How do you grip a mostly helical surface where small alanine and glycine residues sit among a glutamine and charges of both signs? That is the problem posed by this site on a NERD domain-containing protein from Streptomyces, and the binder is an antibody Fv. The structures and binding effects below are plausible, but they are computed, not measured.

Target: MPAPGETLVRVTRSGGFAGETHTLVVQGDGSWSRLDAKAGPEGAGKLSEQGLAALRTALREADFARLPGIATGGPTIYDGFFYTFVHGGYEVAGEQESLPPALVRVVDALPPFTQD

Starting binder: VH: DVQLQESGPSLVKPSQTLSLTCSVTGDKITDDFWSWIRKFPGNRLEYMGFVGESGGTDYNPSLKSRISITRDTSKNQYYLDLNSVTTEDTATYYCANLLLDYWGQGTLVTVSA VL: DIVLTQSPATLSVTPGNSVSLSCRASQSVEYDLHWYQQKSHESPRLLIKYASTLESGIPSRFSGSGSGTDFTLSINSVETEDFGMYFCQQSATFNPTFGGGTKLEIK

H: and L: mark the binder's heavy and light chains, and target residues have no prefix. Numbering is sequential along each chain.

## Mutant 1

H:L99→P replaces a CDR-H3 leucine that rests against E49 and Q50, with a backbone hydrogen bond to Q50. L:V29→M changes a residue grazing R60. Probably, the pair leaves the binder holding the target far less tightly. No reliable pose emerges. Proline lacks an amide hydrogen and may distort the loop, though either mutation could be responsible.

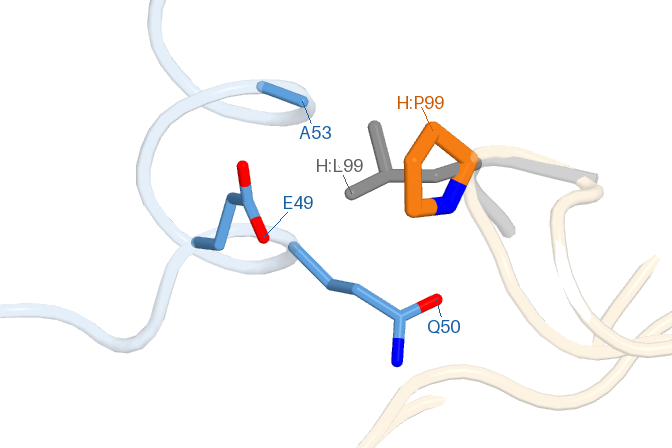
H:L99→P is overlaid on the parent's pose near E49, Q50 and A53, with the old side chain gray, the new one orange and target residues blue. Throughout, dashed lines are the polar contacts of just the one model drawn; some don't hold up in repeat predictions, and the text doesn't count them.

## Mutant 2

H:D31→Q alters a residue without steady target contact, and L:A92→D one that brushes T57, R60 and E61. For binding, the pair is predicted to be detrimental. The pose is uncertain, but a new carboxylate might be repelled by E61.

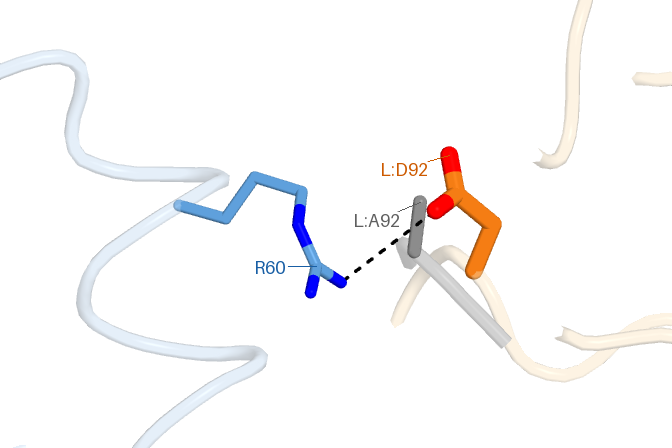
L:A92→D is shown beside R60.

## Mutant 3

H:F33→Q removes the CDR-H1 ring covering Q50, G51 and A54, while H:E53→Q neutralizes a hydrogen-bond partner of S48. According to the structural model, they greatly decrease binding, and no convincing complex forms. Glutamine is plausibly a poor cover for the flat patch left by glycine and alanine.

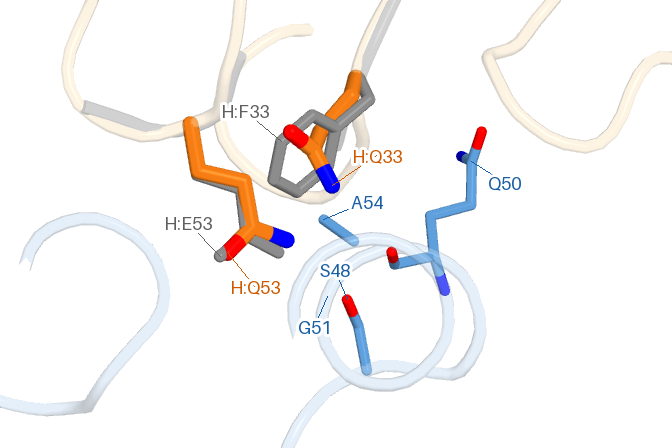
H:F33→Q and H:E53→Q are overlaid on the parent's pose near S48, Q50, G51 and A54.

## Mutant 4

In CDR-L3, L:A92→F enlarges the alanine near T57, R60 and E61. L:F94→H replaces a ring contacting A54, T57, A58, E61 and R105. In silico, these mutations should raise affinity, and this mutant becomes the parent sequence.

L:F92 lies against R60 and makes a backbone hydrogen bond to it. L:H94 keeps the position's backbone bond to E61, adds a side-chain bond and still touches R105. Elsewhere, H:S54 gains a hydrogen bond to the D108 backbone, and H:D101 no longer crowds the like-charged E49, while the L:E30 salt bridge to R60 and the L:S91 bond to T57 disappear. An aromatic face suits arginine and a polar ring suits glutamate, so either mutation could contribute.

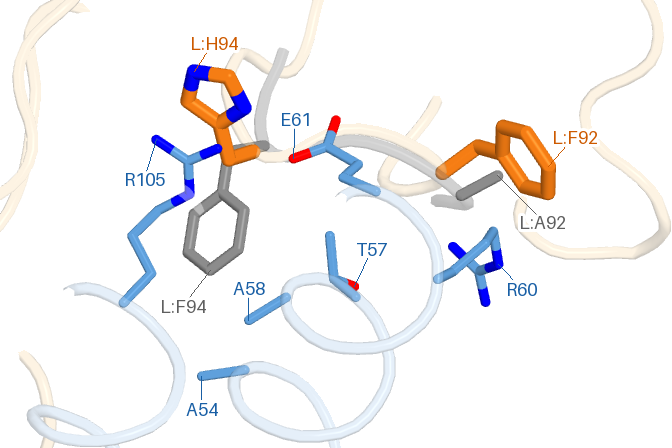
L:F94→H and L:A92→F are shown with A54, T57, A58, R60, E61 and R105.

## Mutant 5

H:G56→Q and L:Y50→I change residues that lightly touch D108 and E49, respectively. In comparison to the parent sequence, this mutant shows a predicted loss of affinity. H:Q56 bonds to the D108 backbone, but H:S54 stops doing so, and L:I50 makes no steady contact. Trading one hydrogen bond for another may leave nothing to offset the lost tyrosine.

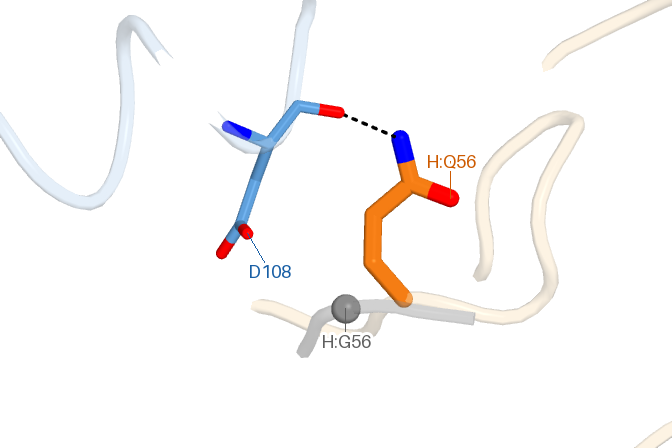
H:G56→Q is shown beside D108.

## Mutant 6

H:D58→M removes an acid now only grazing R105, and L:F92→Y adds a hydroxyl to the ring on R60. The pair probably leaves the binder attached much less tightly. Without a dependable pose, contacts cannot tell us whether lost charge attraction or the hydroxyl matters more.

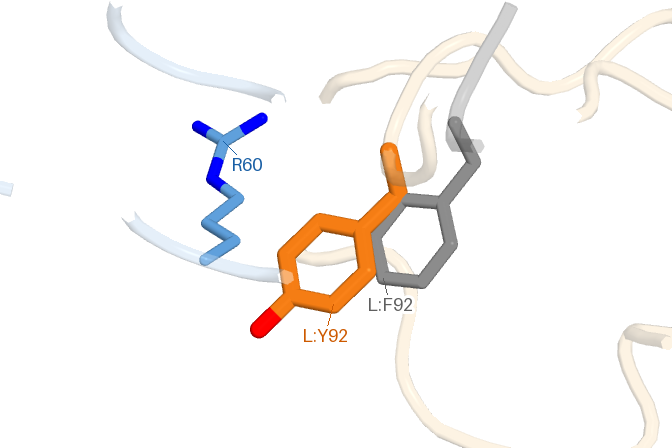
L:F92→Y is shown beside R60.

## Mutant 7

H:F33→Q takes the ring off Q50, G51 and A54, this time with H:T57→N at the fringe of D108. For binding, the combination is predicted to be strongly detrimental. The pose is unresolved, but two losses sharing H:F33→Q cast suspicion on that mutation.

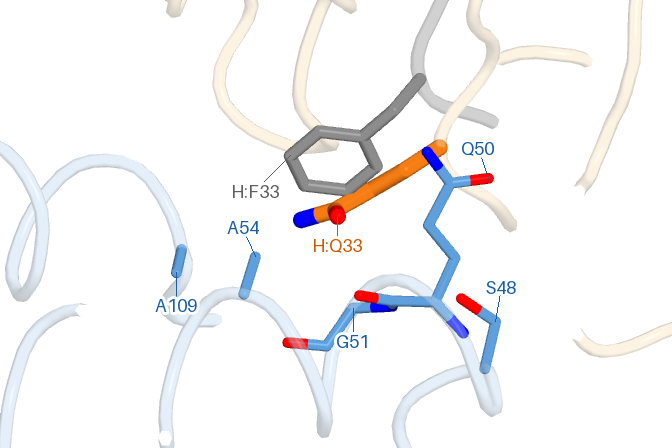
H:F33→Q is shown with S48, Q50, G51, A54 and A109.

## Mutant 8

H:S54→L removes the hydroxyl bonded to the D108 backbone, and L:Y50→A trims the tyrosine near E49. According to the structural model, they sharply decrease binding. No clear pose results. The missing hydroxyl may matter, although both mutants lacking L:Y50 lose ground.

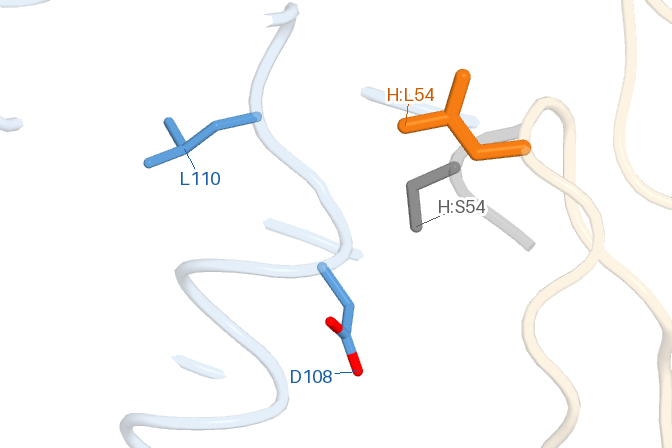
H:S54→L is shown with D108 and L110.

## Mutant 9

H:F33→Y adds a hydroxyl to the ring over Q50, G51 and A54, while H:S54→D replaces the serine bonded to D108. In silico, this should lower affinity substantially. The geometry is uncertain, but aspartate could repel D108, and the tyrosine hydroxyl may be hard to bury.

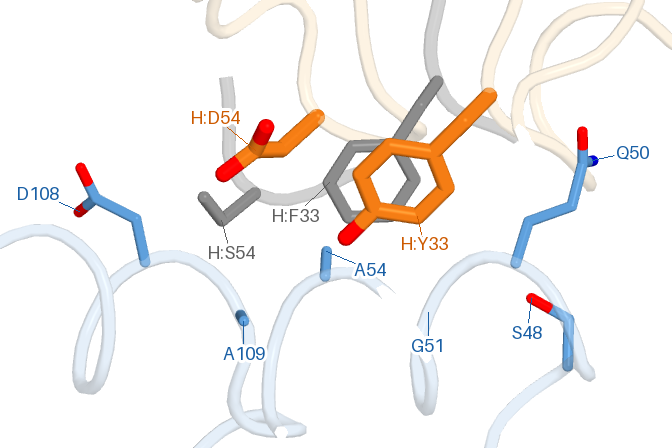
H:F33→Y and H:S54→D are shown with S48, Q50, G51, A54, D108 and A109.

## Mutant 10

H:T57→I changes a marginal neighbor of D108, and H:L99→F enlarges the leucine against E49 and Q50. Compared with the parent sequence, the mutant shows a large computed loss of affinity. It cannot be placed reliably. The ring may be too bulky for the leucine's space.

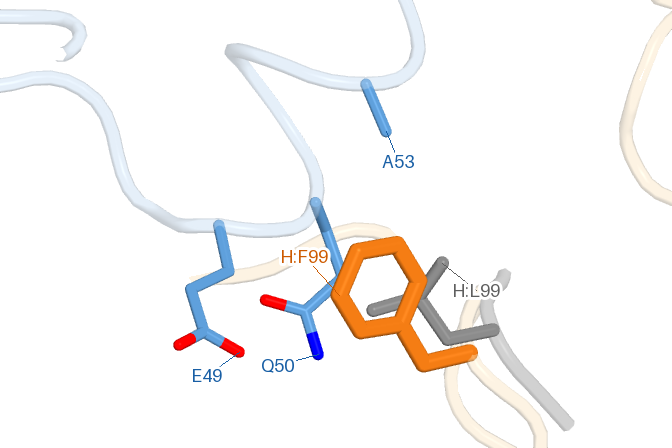
H:L99→F is shown with E49, Q50 and A53.

## Mutant 11

H:L98→R and H:L99→Q replace two leucines that each touch Q50 and bond to it through their backbones. Probably, these mutations leave binding far weaker. No trustworthy pose appears, and I suspect the nonpolar side chains help seat the loop around Q50.

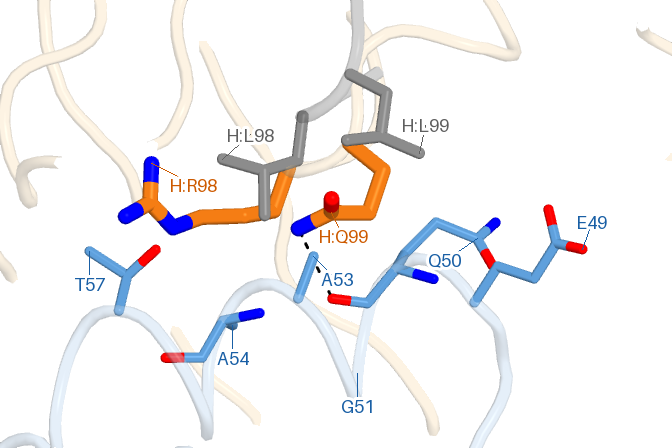
H:L98→R and H:L99→Q are shown with E49, Q50, G51, A53, A54 and T57.

## Mutant 12

H:G56→A adds a methyl near D108, and L:D32→E lengthens a CDR-L1 acid currently salt-bridged to R60. For binding, the pair is predicted to be beneficial, and both mutations join the parent sequence.

H:A56 now sits against D108, and L:E32 keeps the salt bridge. A methyl may fill a small gap while sparing the H:S54 bond lost in the glutamine mutant, or glutamate may reach R60 more comfortably.

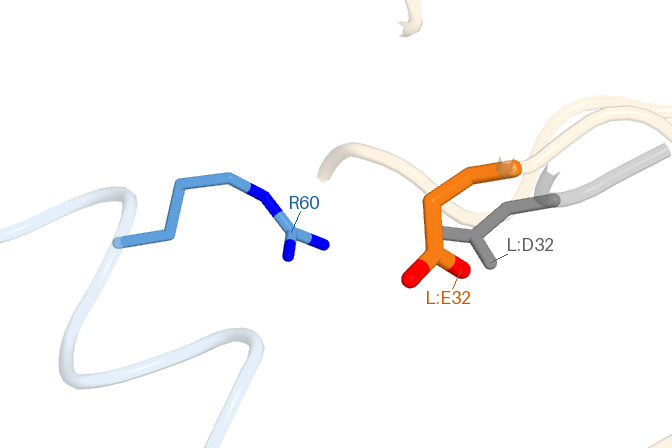
L:D32→E is shown beside R60.

## Mutant 13

L:E32→D shortens the acid paired with R60, and L:F92→E swaps the ring on that arginine for another acid. According to the structural model, this greatly decreases binding, leaving no credible pose. Earlier parents tolerate L:D32, so L:F92→E is the likelier cause, perhaps through lost packing and repulsion from E61.

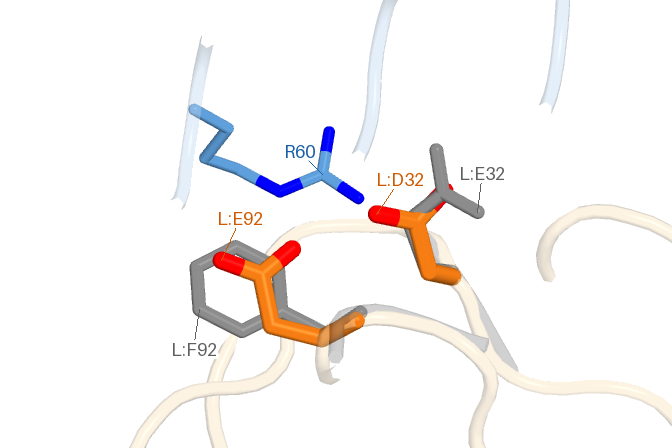
L:F92→E and L:E32→D are overlaid on the parent's pose beside R60.

## Mutant 14

H:L98→M changes a leucine touching Q50, and L:S91→D a serine skimming T57 and R60. In silico, the pair should lower affinity. H:M98 contacts Q50 and A54 and makes a backbone bond to Q50, while L:D91 stays peripheral. These contacts do not explain the loss.

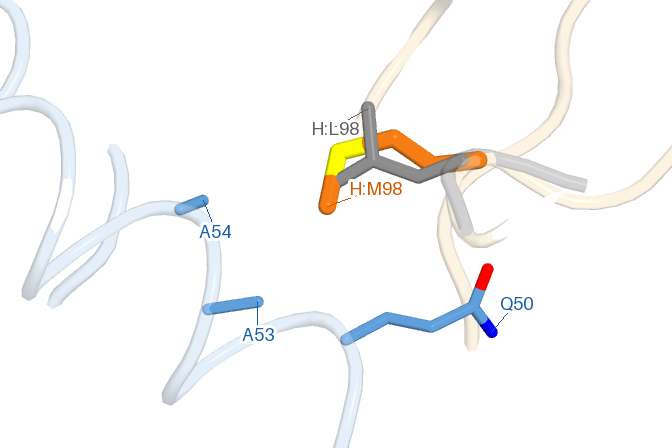
H:L98→M is shown with Q50, A53 and A54.

## Mutant 15

H:F33→M replaces the ring over Q50, G51 and A54, and H:L98→R puts a charge in place of another Q50 contact. Against the parent sequence, this mutant shows a large predicted loss of affinity. Its pose is unsettled, plausibly because two supports for Q50 change at once.

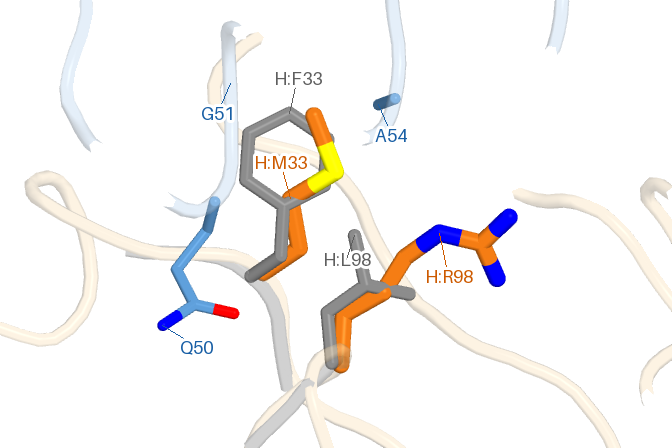
H:F33→M and H:L98→R are overlaid on the parent's pose near Q50, G51 and A54.

## Mutant 16

H:E53→I removes the acid hydrogen-bonded to S48, and L:P96→K changes a CDR-L3 residue with no steady target contact. Probably, they leave the binder gripping the target more tightly, and both are kept.

H:I53 only brushes D108, A109 and L110, and L:K96 has no steady contact either. However, H:D32 takes over the S48 bond and H:F33 reaches A109, while H:S54 loses its bond to D108 and L:H94 its side-chain bond to E61. The gain may be indirect, reflecting a shifted fit or less negative charge near D108.

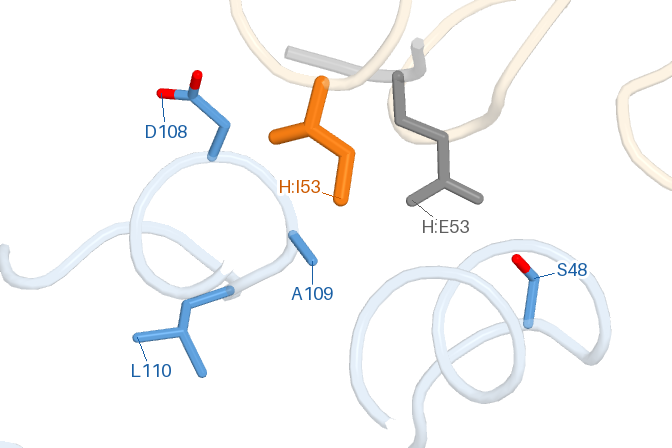
H:E53→I is shown with S48, D108, A109 and L110.

## The design and its interface

Mutant 16 is the best overall and is predicted to bind far better than the start. It carries H:E53→I, H:G56→A, L:D32→E, L:A92→F, L:F94→H and L:P96→K.

Final binder: VH: DVQLQESGPSLVKPSQTLSLTCSVTGDKITDDFWSWIRKFPGNRLEYMGFVGISGATDYNPSLKSRISITRDTSKNQYYLDLNSVTTEDTATYYCANLLLDYWGQGTLVTVSA VL: DIVLTQSPATLSVTPGNSVSLSCRASQSVEYELHWYQQKSHESPRLLIKYASTLESGIPSRFSGSGSGTDFTLSINSVETEDFGMYFCQQSFTHNKTFGGGTKLEIK

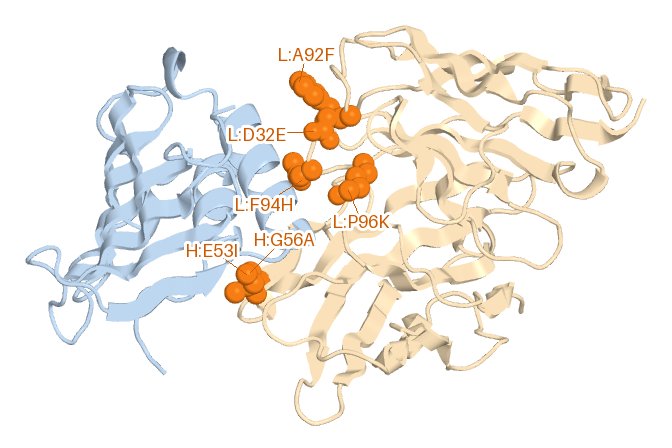
The whole final complex is shown with the target pale blue, the binder pale orange and side chains that differ from the start as orange spheres.

The predictions favor enclosing Q50 with H:D32, H:F33, H:N97, H:L98 and H:L99, keeping the phenylalanine over G51 and A54 and both leucines intact. Around R60, they favor an acid at L:32 and phenylalanine at L:92. Histidine at L:94 offers hydrogen bonds to E61 through its backbone and to R105 through its side chain. Near D108, alanine at H:56 and an uncharged H:53 fit well.

They disfavor acids at L:91, L:92 or H:54, and replacement of H:F33, either CDR-H3 leucine or L:Y50. Even phenylalanine-to-tyrosine swaps accompany large predicted losses. Because every mutant carries two mutations, each single-position preference remains an inference.